# Fitting a minibinder to the toxin RelE

The surface we looked at lay on the bacterial addiction module toxin RelE. It ran across a helical face, took in the edge of a neighbouring strand and reached the start of the chain. Over it sat a minibinder of 63 residues.

The target: MHMKRLFWIGSSREDLKEFPDEVRNEMGHGLYLAQMGERHNHAKTLSGLGSAKIIEIRENDRSGTYRVVYSVEMEEFIFVLHAFQKKSKSGISTPKQDVNLIKRRLKEAESLYKELTRENNNEKKDQI

The starting binder: MSEKEKIEKEIKKLLEEKFELLKEKGPKAEKVIKELKKFLANFIFNKEDIEKMKKFLEKLKKV

Every structure and binding outcome here came from computed predictions, and none was measured. Each variant was built on the reference, meaning the leading design at that moment, and compared with it.

## 1. Positions 12 and 15

We began in the binder's first helix, with tryptophan in place of both Lys12 and Leu15. Predicted affinity was about the same.

Lys12 had hydrogen-bonded to the backbone of target Met1, whereas the new ring lay against target Met3 and Tyr32. Position 15 moved from target Tyr32 to His29. One set of contacts had apparently been traded for another of similar worth, and the starting design remained the reference.

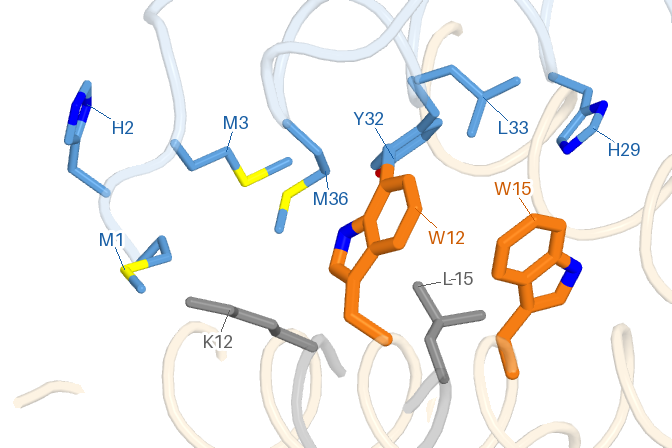
Tryptophan in place of binder Lys12 and Leu15 near target Met1, Met3, His29 and Tyr32, with old side chains gray, new ones orange and target residues blue. These views use one predicted model apiece and draw its polar contacts as dashes; a bond that most other predictions lack is treated as absent in the text.

## 2. Position 44

With serine in place of Ile44, in the binder's second helix, predicted binding weakened.

The isoleucine had nestled among target Trp8, Leu31 and Tyr32, and without it the binder found no reliable placement. A small polar side chain was probably a poor cover for that hydrophobic patch. We kept Ile44.

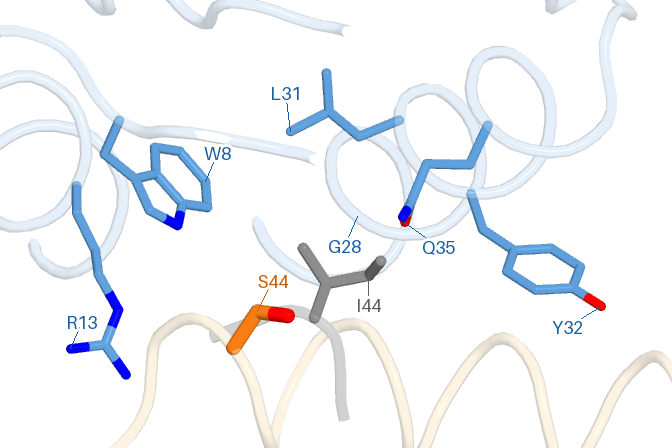
Serine in place of binder Ile44, beside target Trp8, Leu31 and Tyr32.

## 3. Position 19

With glutamate in place of Phe19, in the binder's first helix, the complex was expected to form less readily.

Phe19 had only grazed target His29, yet the variant's position on the target became uncertain. So faint a contact hardly explained that, although the ring may have helped support the binder's own helices. Phe19 stayed.

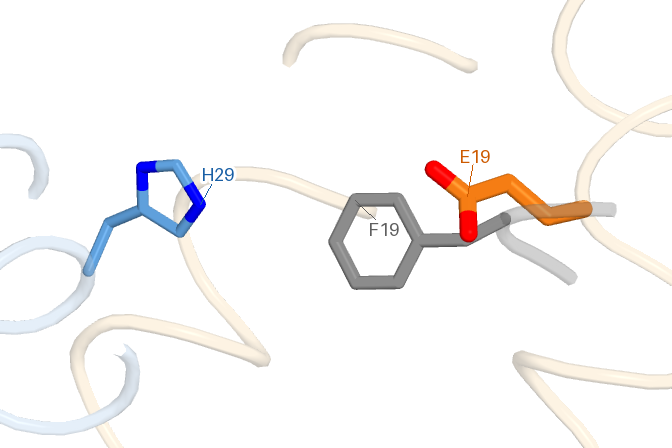
Glutamate in place of binder Phe19 near target His29, with the variant laid onto the earlier design's pose.

## 4. Position 37

Arginine in place of Lys37, in the binder's second helix, reduced modelled engagement with the target.

The lysine had rested against target Glu26 and His29 and formed a salt bridge with Glu26. Arginine preserved the charge but gave no trustworthy arrangement of the complex, which suggested that side-chain shape mattered too. Lys37 was retained.

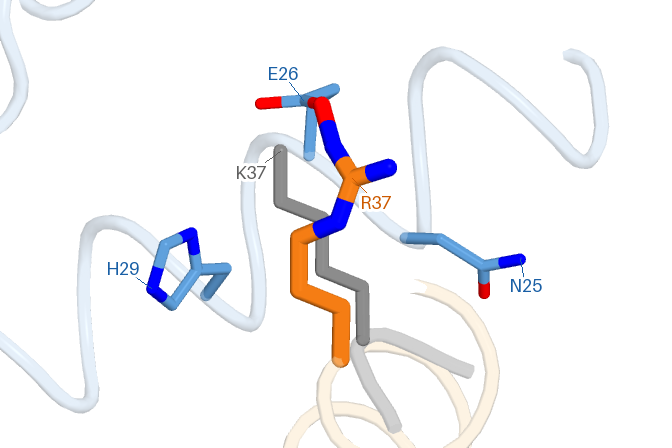
Arginine in place of binder Lys37, beside target Asn25, Glu26 and His29.

## 5. Positions 41 and 44

A binder carrying threonine in place of Ala41 and serine in place of Ile44 underperformed the reference in predicted binding.

Ala41 had touched target Asn25, and Ile44 the hydrophobic patch, but this variant could not be placed with any certainty. Since the serine had already done harm alone, we learned little about the threonine. Neither was kept.

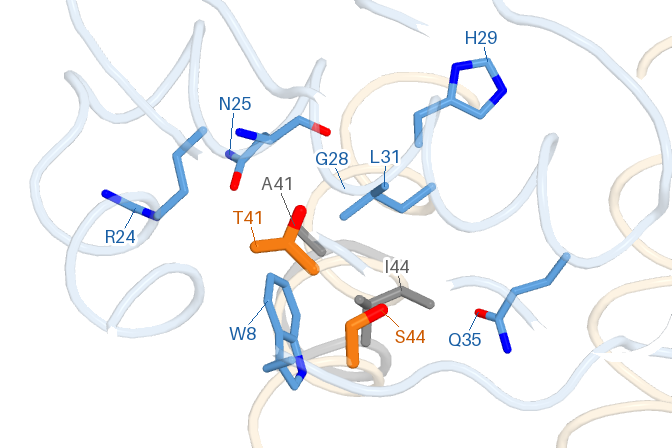
Threonine in place of binder Ala41 and serine in place of Ile44, near target Trp8, Asn25 and Leu31.

## 6. Positions 38, 44 and 45

Next came serine in place of Lys38, phenylalanine in place of Ile44 and glutamine in place of Phe45. Computed affinity fell.

Lys38 had leaned on target Asn25. Phe45 had spread across target Trp8, Leu16, Lys17 and Arg24, while its backbone hydrogen-bonded to target Arg13. With these and Ile44 all altered, no dependable binding geometry emerged, and no single mutation could be blamed. All were dropped.

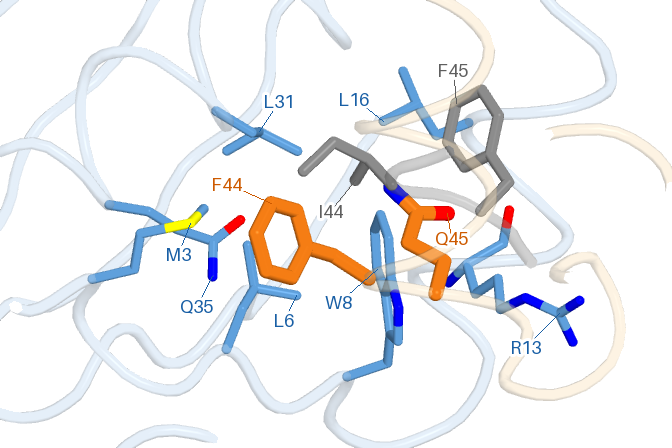
Phenylalanine in place of binder Ile44 and glutamine in place of Phe45, near target Trp8, Arg13 and Leu31, with the variant laid onto the earlier design's pose.

## 7. Position 45

Histidine in place of Phe45, on its own, worsened predicted affinity.

The broad contact made by phenylalanine gave way to an uncertain placement. Histidine's smaller, more polar ring perhaps covered the site less well while offering no negative charge to the target's nearby lysine and arginines. The reference stood.

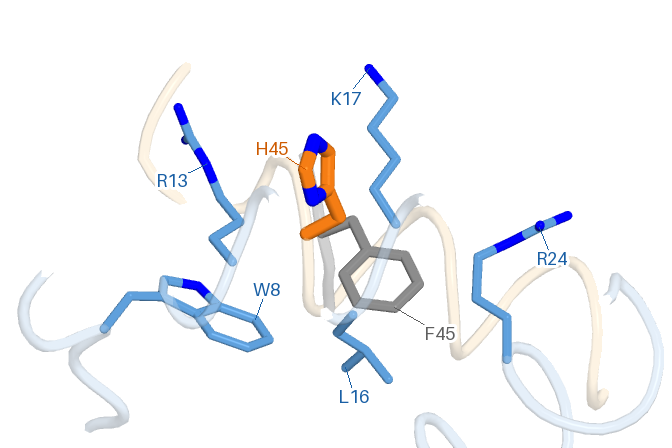
Histidine in place of binder Phe45, among target Trp8, Arg13, Leu16, Lys17 and Arg24.

## 8. Position 47

With glutamine in place of Lys47, in the loop after the binder's second helix, predicted binding improved.

Lysine had merely brushed target Gln35, but glutamine hydrogen-bonded to it. Amides can both donate and accept hydrogen bonds, which makes them natural partners. Nearby, binder Phe43 now met target Met3 and Tyr32, and binder Ile44 reached target Gly28, suggesting a closer fit. This variant became the reference.

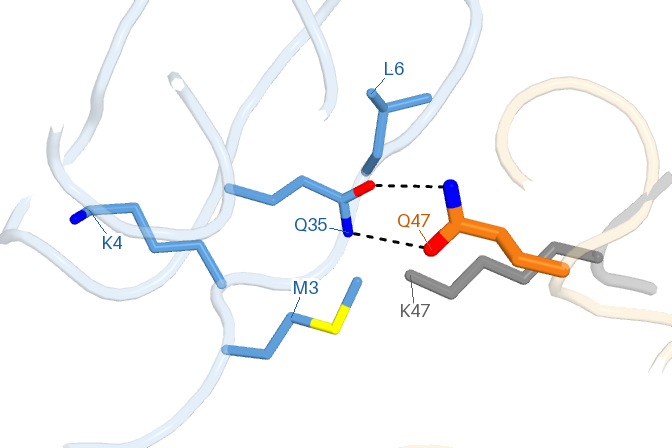
Glutamine in place of binder Lys47, near target Met3, Leu6 and Gln35.

## 9. Positions 12 and 37

With leucine in place of Lys12 and tyrosine in place of Lys37, the complex was predicted to form less readily.

Position 12 exchanged its hydrogen bond to target Met1 and its contact with Met36 for contacts with Met3 and Tyr32. Tyr37 touched and hydrogen-bonded to target His29, but the salt bridge to Glu26 vanished. Binder Phe19 gained target Tyr32 as binder Phe43 lost it. The missing salt bridge was a plausible cost, though not an isolated one, and both mutations were set aside.

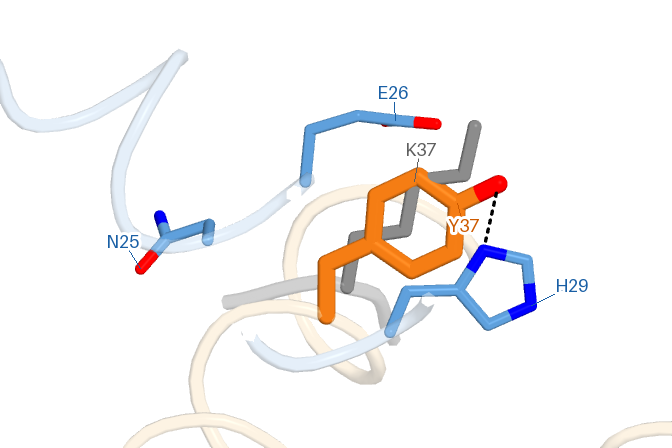
Tyrosine in place of binder Lys37, beside target Asn25, Glu26 and His29.

## 10. Positions 12 and 45

Arginine in place of Lys12, together with isoleucine in place of Phe45, lowered modelled engagement.

Arg12 reproduced the lysine's contacts with target Met1 and Met36. Ile45 held on to target Arg13, Lys17 and Arg24 but fell short of Trp8 and Leu16, and binder Phe43 left target Tyr32. Suspicion therefore fell on position 45, although the pair could not be separated. Neither went forward.

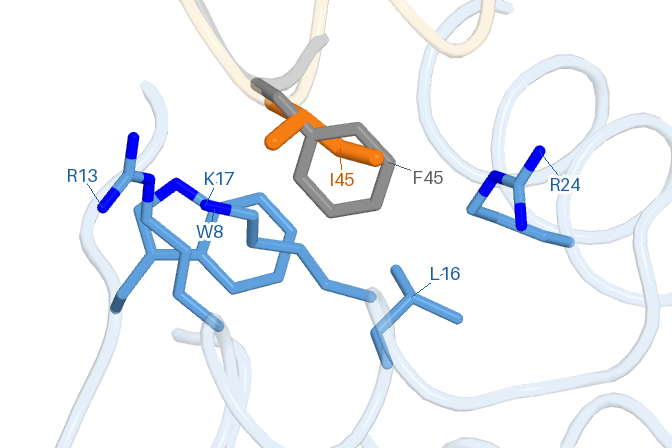
Isoleucine in place of binder Phe45, among target Trp8, Arg13, Leu16, Lys17 and Arg24.

## 11. Positions 12 and 45

A binder with phenylalanine in place of Lys12 and glutamate in place of Phe45 outperformed the reference in predicted binding.

Phe12 gave up the hydrogen bond to target Met1 and settled across Met3, Tyr32, Gln35 and Met36, a largely nonpolar surface suited to a ring. Glu45 let go of target Trp8 and Leu16, but kept the backbone bond to Arg13, stayed against Lys17 and formed a salt bridge with Arg24.

Elsewhere, binder Glu8 met target Met3, binder Phe19 met target His29, and binder Glu16 made a backbone hydrogen bond with target Tyr32. Binder Phe43 withdrew from the target's Met3 and Tyr32. Either mutation might have contributed, and both entered the reference.

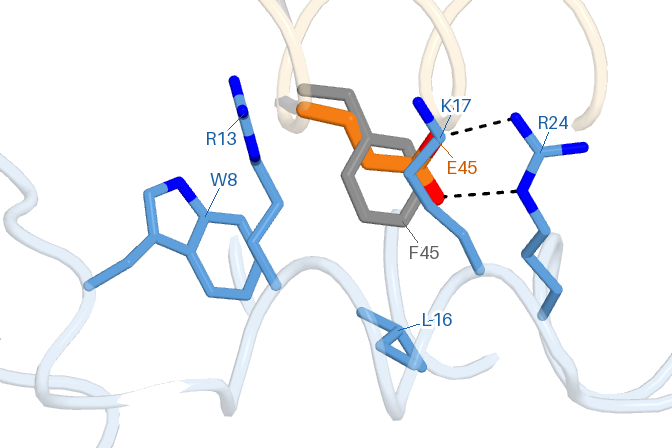
Glutamate in place of binder Phe45, among target Trp8, Arg13, Lys17 and Arg24.

## 12. Positions 8, 40 and 48

After lysine in place of Glu8, isoleucine in place of Leu40 and serine in place of Glu48, computed affinity dropped sharply.

In the binder, Glu8 had touched target Met3, Leu40 had lain against target His29 and Tyr32, and Glu48 had formed a salt bridge with target Arg5. The variant had no credible placement. Lost charge pairing and altered packing were both possible causes, and all three mutations were discarded.

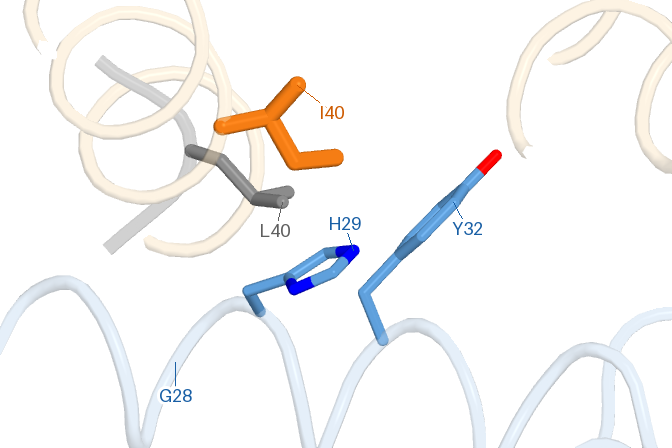
Isoleucine in place of binder Leu40, beside target Gly28, His29 and Tyr32.

## 13. Positions 16, 29 and 41

Then came lysine in place of Glu16, glycine in place of Ala29 and serine in place of Ala41. Predicted affinity improved.

Lys16 kept the backbone hydrogen bond with target Tyr32 and shifted from Met1 to Met36. Ser41 turned a simple touch on target Asn25 into a hydrogen bond, as a small hydroxyl can. Binder position 29 made no lasting contact either way.

Binder Glu45 took over target Trp8 from binder Ile44. An unfavourable approach of binder Lys4 to target Arg5 disappeared, as did a salt bridge between binder Lys34 and target Glu22. The credit could not be divided, and all three mutations joined the reference.

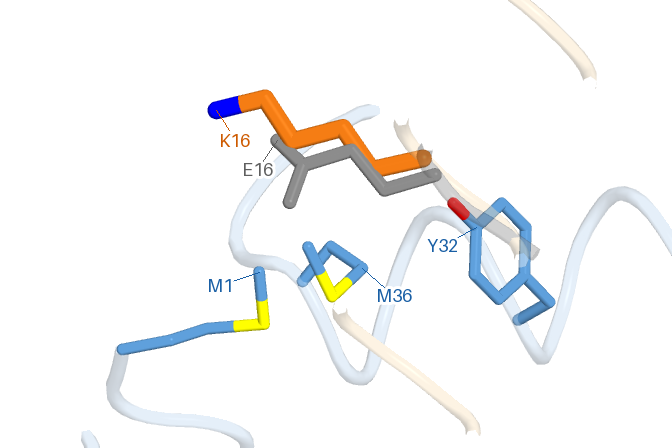
Lysine in place of binder Glu16, near target Met1, Tyr32 and Met36.

## 14. Position 45

With isoleucine in place of Glu45, predicted binding weakened.

Isoleucine touched target Trp8, Leu16, Lys17 and Arg24 and kept the backbone bond to Arg13. Binder Phe12 and Ser41 even gained hydrogen bonds involving backbone, with target Tyr32 and Arg24 respectively. But the Arg24 salt bridge was gone, along with the bond from binder Gln47 to target Gln35. Those polar links seemed worth more than the added packing, so Glu45 stayed.

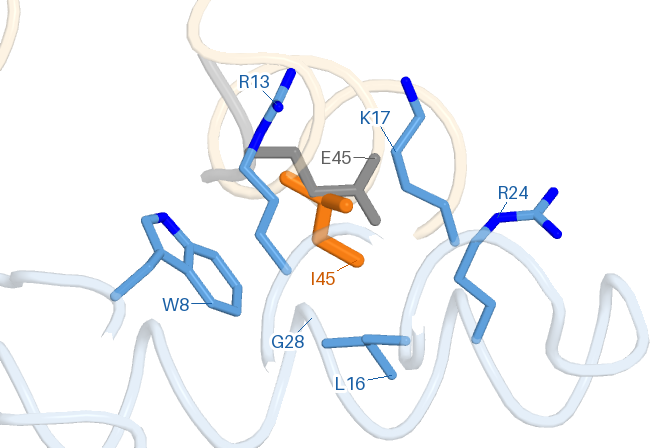
Isoleucine in place of binder Glu45, among target Trp8, Arg13, Leu16, Lys17 and Arg24.

## 15. Position 8

With threonine in place of Glu8, in the binder's first helix, the complex was expected to form far less readily.

Threonine sat against target Met3, which glutamate had by now only skimmed. Binder Lys9 gained target Met1, binder Lys16 lost target Met36, and target Trp8 passed from binder Glu45 back to Ile44. These shifts did not explain so large a drop. Losing the negative charge, or threonine's poorer fit to a helix, may have mattered. We kept Glu8.

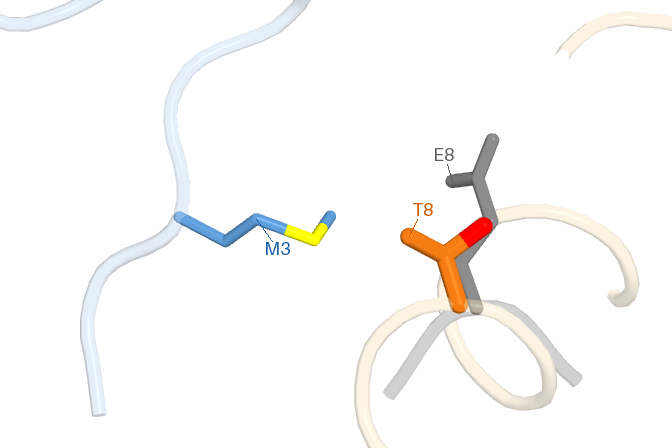
Threonine in place of binder Glu8, next to target Met3.

## 16. Positions 45 and 56

Isoleucine in place of both Glu45 and Phe56 greatly reduced modelled engagement.

Ile45 again traded the salt bridge with target Arg24 for wider packing. Binder Gln47 left target Gln35 for Arg13, and binder Ser41 bonded to the backbone of target Arg24. Position 56, in the third helix, had no consistent target contact before or after. The steeper fall than with Ile45 alone hinted that Phe56 supported the binder's fold. Both mutations were dropped.

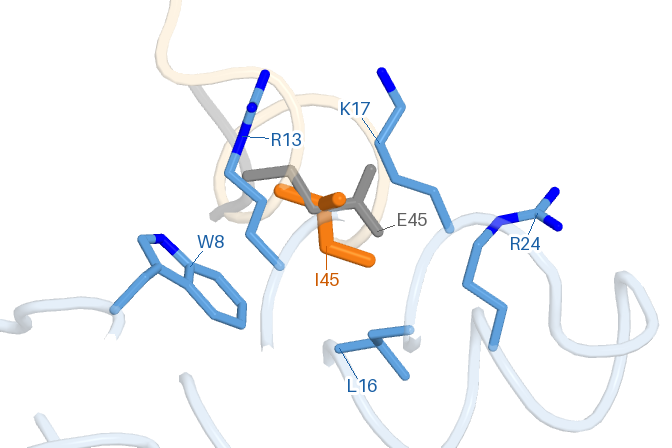
Isoleucine in place of binder Glu45, near target Trp8, Arg13, Lys17 and Arg24.

## 17. Position 20

A binder with aspartate in place of Glu20 fell below the reference in predicted binding.

Neither side chain engaged the target consistently from this spot on the first helix, and binder Glu48 actually gained a salt bridge with target Arg13. The contacts left the result unexplained, though aspartate generally favours helices less than glutamate. Glu20 remained.

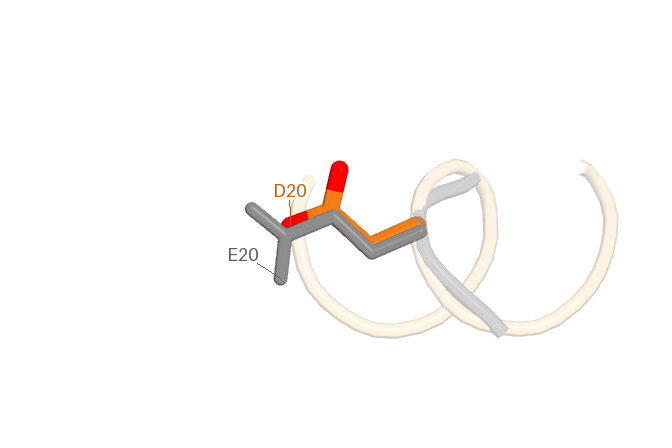
Aspartate in place of binder Glu20, with no target residue close enough to be drawn.

## 18. Positions 45 and 55

After isoleucine in place of Glu45 and glutamate in place of Lys55, computed affinity was reduced.

Binder position 55, in the third helix, formed no stable target contact with either charge. Ile45 packed as before, without the salt bridge to target Arg24. Binder Phe12 gained a backbone bond with target Tyr32, while binder Gln47 again abandoned target Gln35 for Arg13. The charge reversal did not make up for the isoleucine, and neither was adopted.

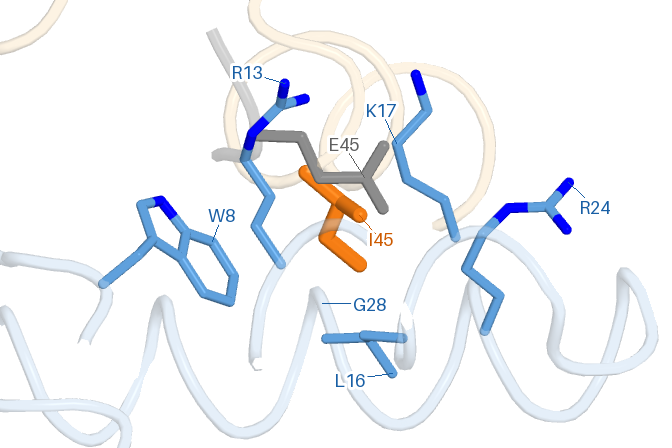
Isoleucine in place of binder Glu45, beside target Trp8, Leu16, Lys17 and Arg24.

## 19. Position 40

We tried valine in place of Leu40, in the binder's second helix. Predicted affinity worsened.

Leucine had spanned target His29 and Tyr32, but the shorter valine reached only Tyr32. Binder Ser41 gained a bond to the backbone of target Arg24, and binder Ile44 displaced Glu45 as the partner of target Trp8. Leucine's length and shape appeared to suit the site better, and it stayed.

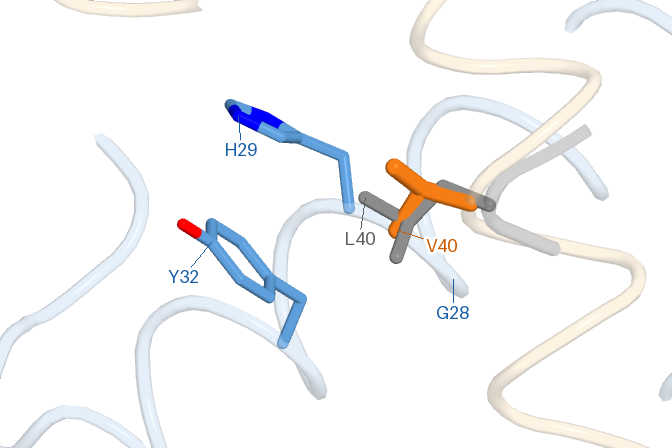
Valine in place of binder Leu40, beside target Gly28, His29 and Tyr32.

## What the predictions favoured on RelE

The best design overall was variant 13, carrying Phe12, Lys16, Gly29, Ser41, Glu45 and Gln47. It was predicted to bind far better than the start, with a confidently modelled interface.

The final binder: MSEKEKIEKEIFKLLKEKFELLKEKGPKGEKVIKELKKFLSNFIENQEDIEKMKKFLEKLKKV

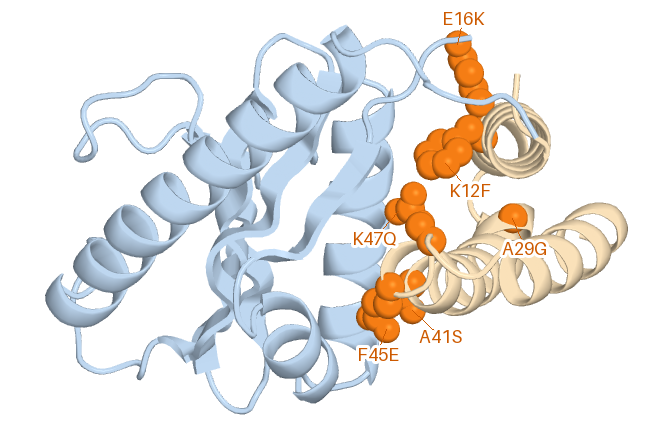
The whole final complex, with the target pale blue, the binder pale orange and side chains that differ from the start as orange spheres.

The predictions favoured a hydrophobic centre around target Tyr32, supplied by binder Phe12, Leu15, Phe19, Leu40 and Ile44. Phe12 also covered target Met3 and Met36, Phe19 and Leu40 reached target His29, and Ile44 met target Leu31.

Around that centre they favoured matched polar partners: binder Lys37 for target Glu26, binder Glu45 for target Arg24, and binder Gln47 for target Gln35. Binder Ser41, hydrogen-bonded to target Asn25, and binder Lys16, against target Met36, belonged to the favoured design but were never tested alone.

They argued against shrinking binder positions 40 or 44, putting a charge at 19, swapping Lys37 for arginine, or using histidine or isoleucine at 45. They also favoured leaving binder Glu8, Glu20 and probably Phe56 alone, even though these made little or no contact with RelE.